Reshaping a minibinder for a Ferrovibrio response regulator

A tyrosine, flanked by a phenylalanine on the same helix and another on a nearby loop, is the landmark of this site on a response regulator from Ferrovibrio. A glycine-rich stretch and several charged residues lie around it. The binder is an 88-residue minibinder with three helices.

Target sequence: MARILIVDDEPALRESLVVALHKAGHGVTSVGDGQAALEAAEKLPFEVVITDLIMPNVDGLEAIKRFRKTSEHVRIIAMSGGGRTRQFDVLDYARQFGADEAIAKPFRIAELLGLVRKVLGEPALGEPVHGDPGKD

Starting binder: SPELEREIAEVEAQVTYLYDQKRLLRRLVARSLAYVRAAENEGSPEAARMILTTPAEREKLSQDADAIYEAHLAKRRELARLRREAAQ

All structures and effects here are computed, by comparing predicted interfaces, and none is measured. Every change is to the binder, and each mutant is made from the best design so far and judged against it.

1. Arg49Gly removes a side chain from helix 2, where the arginine's backbone hydrogen-bonds to target Lys69. The thing to know about Arg49Gly is that it is predicted to leave the interaction essentially alone. Glycine keeps the bond, which probably explains why the side chain is dispensable. The starting design stays.

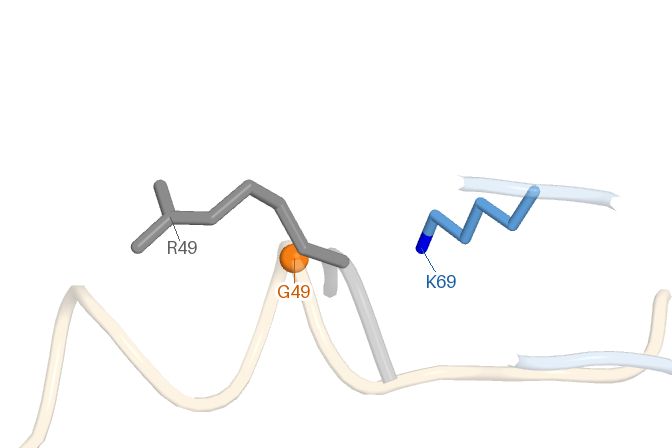
Arg49Gly beside target Lys69, with the old side chain in gray, the new one in orange and target residues in blue. Here and below, any dashes link polar atoms that lie close in one sampled model; the text counts only contacts that most of the models share.

2. Arg31Asn, Arg49Gln, Glu57Gln and Asp64Arg come together. Arg31 and Glu57 form salt bridges with target Glu62 and Lys65, respectively; Arg49 bonds to target Lys69, and Asp64 packs and hydrogen-bonds against target Tyr93. There is reason to expect that this set makes binding weaker. The mutant cannot be placed reliably on the target. Removing complementary charges is a plausible cause, though no single change can be blamed.

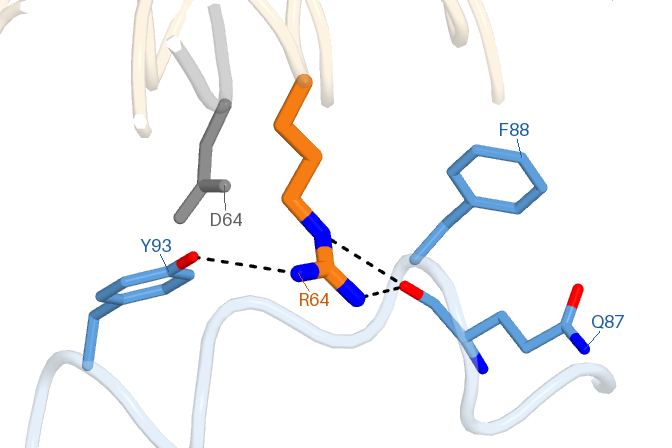
Asp64Arg with target Gln87, Phe88 and Tyr93.

3. Tyr17Glu, Leu28Met, Glu57Gln and Leu61Pro span helices 1 and 3. Tyr17 lies on target Gly81 to Gly83, Leu28 meets target Phe97, Glu57 pairs with target Lys65, and the binder's Leu61 touches target Tyr93 and Phe97. Summary for this mutant: a predicted setback. No dependable binding arrangement emerges. Proline tends to disrupt helices and glutamate cannot supply a ring's flat surface, so either might contribute.

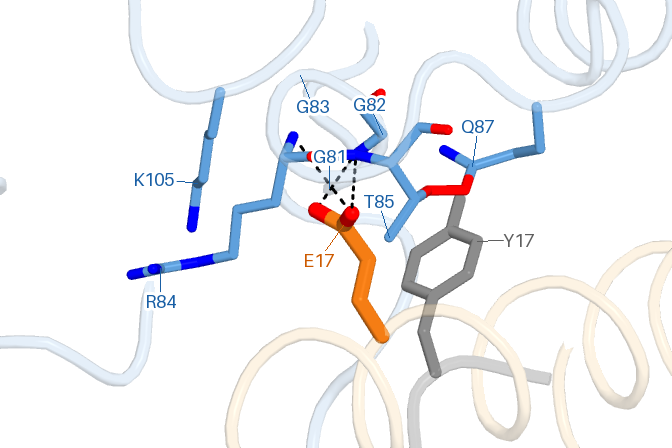
Tyr17Glu near target Gly81 to Thr85, Gln87 and Lys105.

4. Arg49Asp reverses the charge of the residue whose backbone meets target Lys69. With Arg49Asp, this binder is predicted to grip the target about the same. The backbone bond persists, and the acid gains no salt bridge to the lysine. As with glycine, the side chain seems to matter little, and the starting design remains the reference.

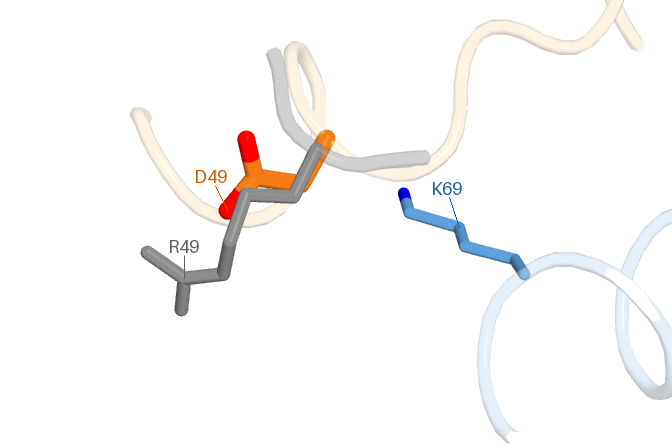
Arg49Asp beside target Lys69.

5. Leu24Arg replaces a helix 1 leucine that rests against target Asp59, Leu61 and Val90. The modelled complex with the Leu24Arg variant holds together more tightly than the best design so far. Arginine still packs on target Asp59 and Leu61, while adding a salt bridge to Asp59 and a hydrogen bond to the backbone of target Leu53. Giving these polar groups a partner appears to outweigh small losses, including binder Arg27's bond to target Asn57. Leu24Arg is carried forward.

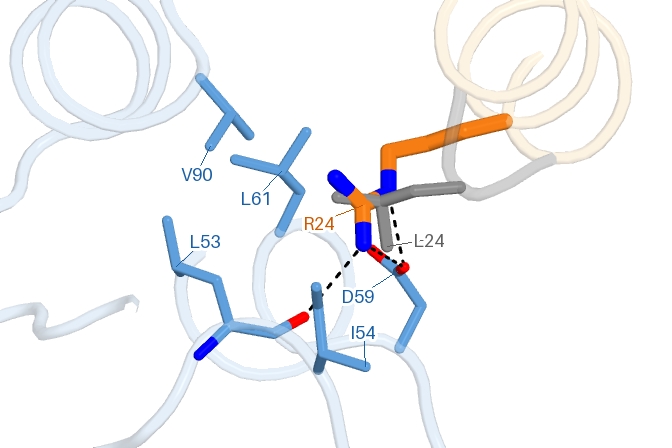
Leu24Arg among target Leu53, Ile54, Asp59, Leu61 and Val90.

6. Lys75Ser shortens a helix 3 residue that only grazes target Gln87. The thing to know about Lys75Ser is that it weakens the predicted interaction. Serine makes no lasting contact, and the distant binder Tyr17 loses a hydrogen bond to the backbone of target Val90. The local contacts do not explain this well. Lysine stays.

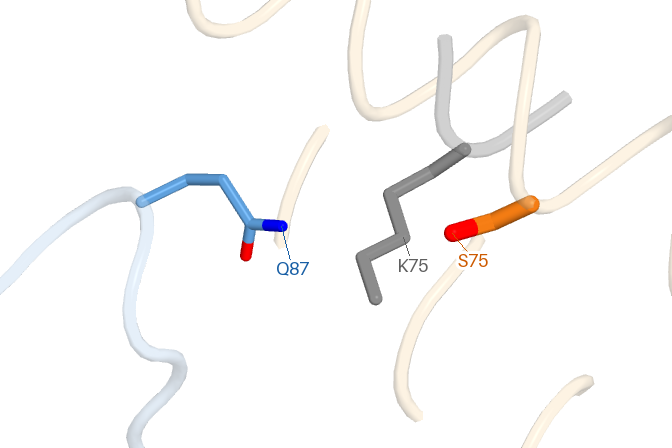
Lys75Ser near target Gln87.

7. Ile68Phe puts an aromatic ring on helix 3, where isoleucine packs against target Phe88. There is reason to expect that Ile68Phe makes binding much weaker. The prediction no longer settles on a convincing complex. Aromatic rings can pair well, but this spot probably lacks room for one.

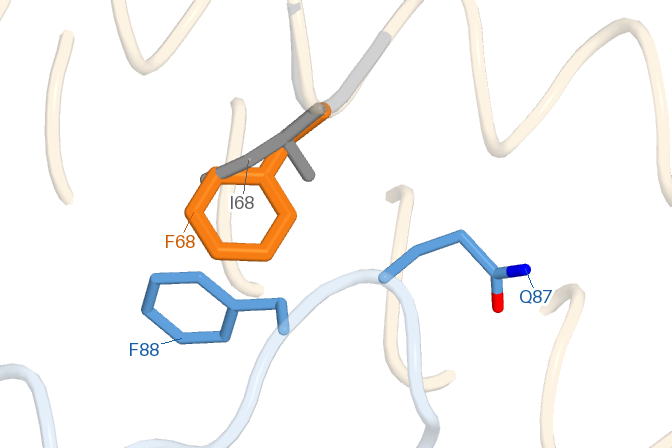
Ile68Phe overlaid on the earlier pose, with target Gln87 and Phe88.

8. Leu25Tyr enlarges the helix 1 residue that lies against target Tyr93. Summary for Leu25Tyr: a large predicted setback. Where the mutant would sit is uncertain. Leucine probably fills a snug space that cannot accept a longer, rigid ring with a hydroxyl at its tip.

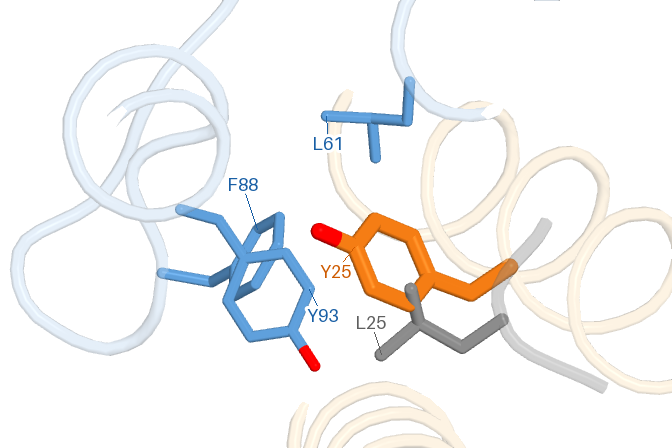
Leu25Tyr overlaid on the earlier pose, with target Leu61, Phe88 and Tyr93.

9. Ala71Thr alters a small helix 3 residue that touches target Gln87. With Ala71Thr, this binder is expected to grip the target worse. Threonine touches the same glutamine, so the contacts offer no explanation. Its branching close to the backbone suits helices less well than alanine does, which may be the cost.

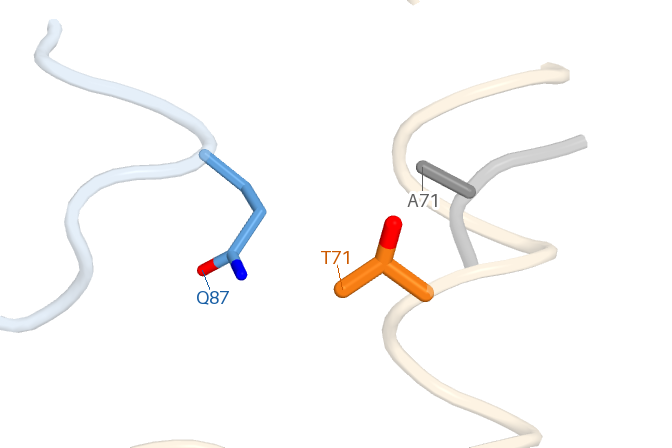
Ala71Thr beside target Gln87.

10. Leu52Val trims a residue in the loop after helix 2, where leucine contacts target Glu62, Lys65 and Arg66. The complex with the Leu52Val variant is computed to be about as tight as the best design so far. Valine keeps target Lys65 and Arg66 but gives up Glu62, suggesting that the extra reach adds little. Leucine is retained.

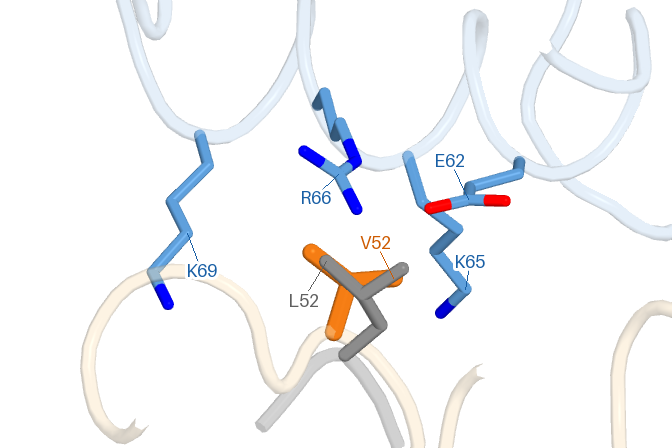
Leu52Val with target Glu62, Lys65, Arg66 and Lys69.

11. Gln21Leu exchanges a polar helix 1 residue, packed against target Phe88, for a hydrophobic one. The thing to know about Gln21Leu is that it strengthens the modelled interaction. Leucine reaches target Phe88, Val90 and Tyr93, and binder Leu18, Ala67 and Ala71 also close on Phe88. This largely nonpolar hollow probably suits a hydrocarbon better than an amide, even though binder Tyr17 loses a hydrogen bond to target Gly83. Gln21Leu joins Leu24Arg.

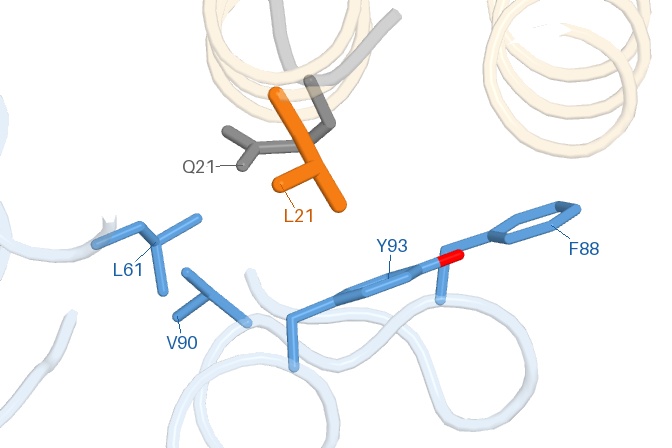
Gln21Leu among target Leu61, Phe88, Val90 and Tyr93.

12. Ala48Glu, Asp64Met, Ala67Tyr and Ala71Ile are made together. Ala48 brushes target Lys69, Asp64 hydrogen-bonds to target Tyr93, and the other two alanines lie against target Phe88. There is reason to expect that this combination makes binding far weaker. Glu48 remains peripheral, Met64 packs on target Tyr93 and Phe97 without the hydrogen bond, and Tyr67 and Ile71 still meet Phe88. The binder shifts, moving its Tyr17 from target Gly83 and Arg84 toward Ile54, Gly81 and Gly82. Added bulk may force this movement, but the individual effects cannot be separated.

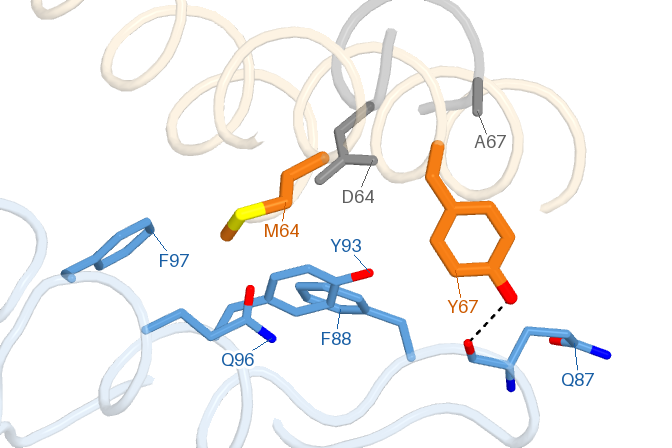
Asp64Met and Ala67Tyr with target Gln87, Phe88, Tyr93, Gln96 and Phe97.

13. Arg24Gln, Leu28Met, Arg31Gln and Asp64Arg form the next mutant. The arginines pair with target Asp59 and Glu62, Leu28 contacts target Lys65 and Phe97, and Asp64 bonds to target Tyr93. Summary for this set: a major predicted setback. No trustworthy pose is found. Giving up both arginine salt bridges along with the aspartate's hydrogen bond may be too much at once.

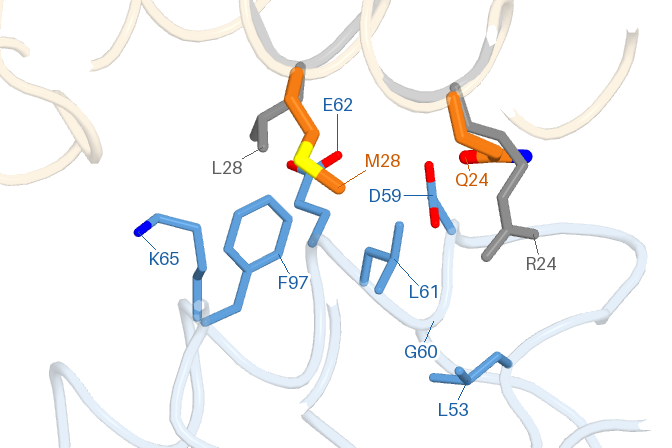
Arg24Gln and Leu28Met overlaid on the earlier pose, near target Leu53, Asp59, Glu62, Lys65 and Phe97.

14. Glu10Arg, Val11Thr, Thr53Phe and Leu61Tyr touch both ends of the interface. Glu10 and Val11 have no regular target partner, loop residue Thr53 skims target Lys65, and binder Leu61 packs on target Tyr93 and Phe97. With these changes, the binder is predicted to grip the target better. Phe53 lies against target Lys65 and Phe97, while Tyr61 keeps the leucine's partners and hydrogen-bonds to target Gln96, as binder Lys60 now does too. Arg10 and Thr11 remain out of contact. Fuller coverage around target Phe97 is the likeliest reason, although neither ring is tested alone. All four changes are carried forward.

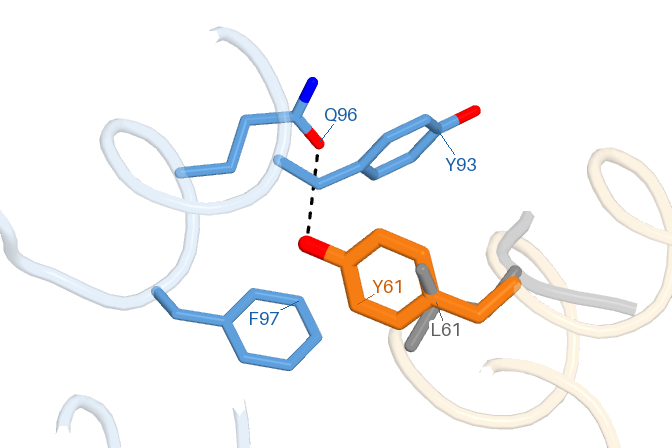
Leu61Tyr with target Tyr93, Gln96 and Phe97.

15. Gln14Asp, Arg24Ser, Leu28Ile and Ala67Leu are combined. Gln14 touches target Thr85, Arg24 engages target Leu53 and Asp59, Leu28 meets target Glu62 and Phe97, and Ala67 rests on target Phe88. The predicted complex with this variant is about as tight as the best design so far. Ser24 hydrogen-bonds to target Asp59, Ile28 trades target Phe97 for Leu61, Leu67 stays on Phe88, and Asp14 is barely in contact. Elsewhere, binder Glu57 loses its salt bridge, while Arg27 and Tyr35 gain hydrogen bonds. Gains and losses may cancel, and a neutral polar partner for target Asp59 seems workable in this setting. The changes are not kept.

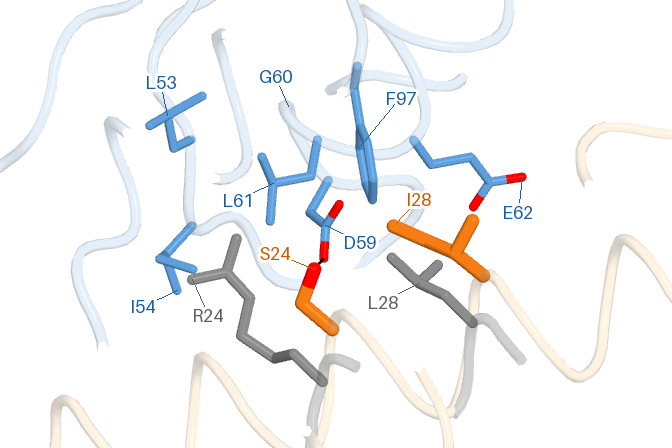
Arg24Ser and Leu28Ile near target Leu53, Asp59, Leu61, Glu62 and Phe97.

16. Met50Ile replaces a helix 2 residue that packs on target Arg66 and hydrogen-bonds to it through the backbone. The thing to know about Met50Ile is that it greatly weakens the computed interaction. Isoleucine loses Arg66 and makes a backbone bond to target Lys69 instead. The whole binder moves, and its Tyr17 leaves target Gly83, Arg84 and Phe88. Flexible, unbranched methionine may seat this end in a way that isoleucine cannot.

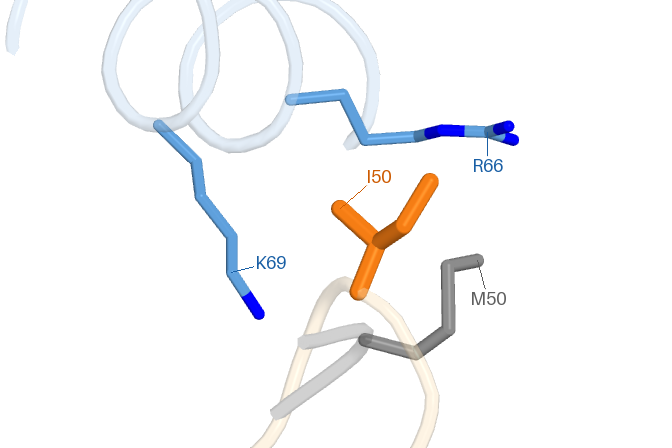
Met50Ile with target Arg66 and Lys69.

17. Tyr17His shrinks a helix 1 ring that packs on target Gly83, Arg84 and Val90 and hydrogen-bonds to the backbones of Phe88 and Val90. There is reason to expect that Tyr17His makes binding weaker. Histidine settles against target Ile54, Ser80, Gly81, Gly82 and Val90, bonding to Ser80 and Gly82, while binder Leu28 loses target Phe97. The new contacts apparently cannot replace those made with tyrosine's longer reach, so tyrosine stays.

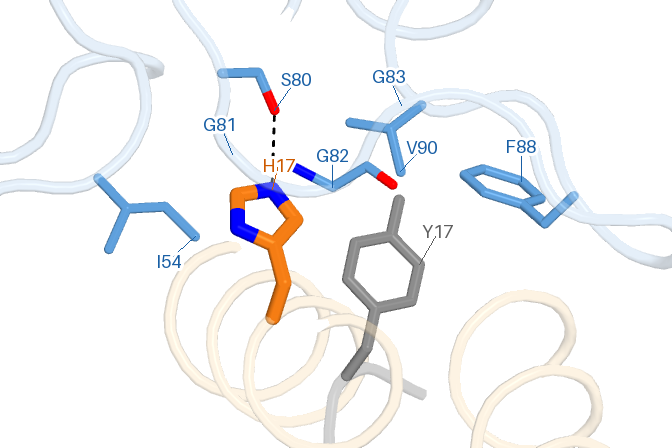
Tyr17His among target Ile54, Ser80 to Gly83, Phe88 and Val90.

18. Ala13Arg, Leu18Tyr, Leu28Lys and Arg31Glu all lie on helix 1. Ala13 just reaches target Gly83, Leu18 packs on target Thr85 and Phe88, and Leu28 on target Glu62 and Phe97. Arg31 pairs with target Glu62 while sitting near the like-charged Arg66. Summary for this mutant: a severe predicted setback. Its placement is too uncertain to read contacts from. An acid facing target Glu62, a charge beside Phe97 and crowding at Phe88 are all possible causes.

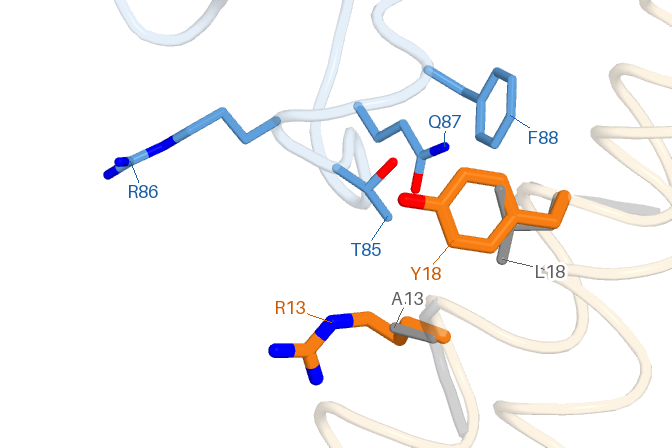
Leu18Tyr and Ala13Arg overlaid on the earlier pose, with target Thr85, Arg86, Gln87 and Phe88.

The best design overall is mutant 14, carrying Glu10Arg, Val11Thr, Gln21Leu, Leu24Arg, Thr53Phe and Leu61Tyr. Its interface is modelled with confidence, and its predicted binding is far better than that of the start.

Final binder: SPELEREIARTEAQVTYLYDLKRRLRRLVARSLAYVRAAENEGSPEAARMILFTPAEREKYSQDADAIYEAHLAKRRELARLRREAAQ

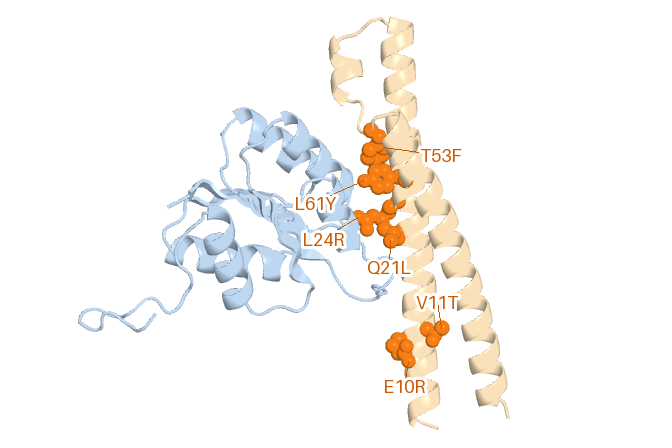
The final complex, with the target in pale blue, the binder in pale orange and side chains that differ from the start as orange spheres.

The predictions favor a closely fitted hydrophobic center over target Phe88, Val90, Tyr93 and Phe97. On the binder, that means leucine at 21 and 25 and isoleucine at 68, supported by Leu18, Leu28 and a small Ala71. Rings at 53 and 61, supported only as part of a group, extend the cover around target Phe97. Binder Tyr17 reaches into the target's glycine-rich loop region and bonds to its backbone, and Met50 holds the other end against target Arg66.

Around this center, the models favor matched polar partners. Binder position 24 should answer target Asp59, with arginine the best supported choice. Binder Arg31, Glu57 and Asp64 pair with target Glu62, Lys65 and Tyr93, though none is tested alone. Position 49 tolerates very different side chains, and 52 accepts valine. The predictions argue against aromatic rings at 25 and 68, threonine at 71, isoleucine at 50, histidine at 17, serine at 75, and removing several polar pairings at once.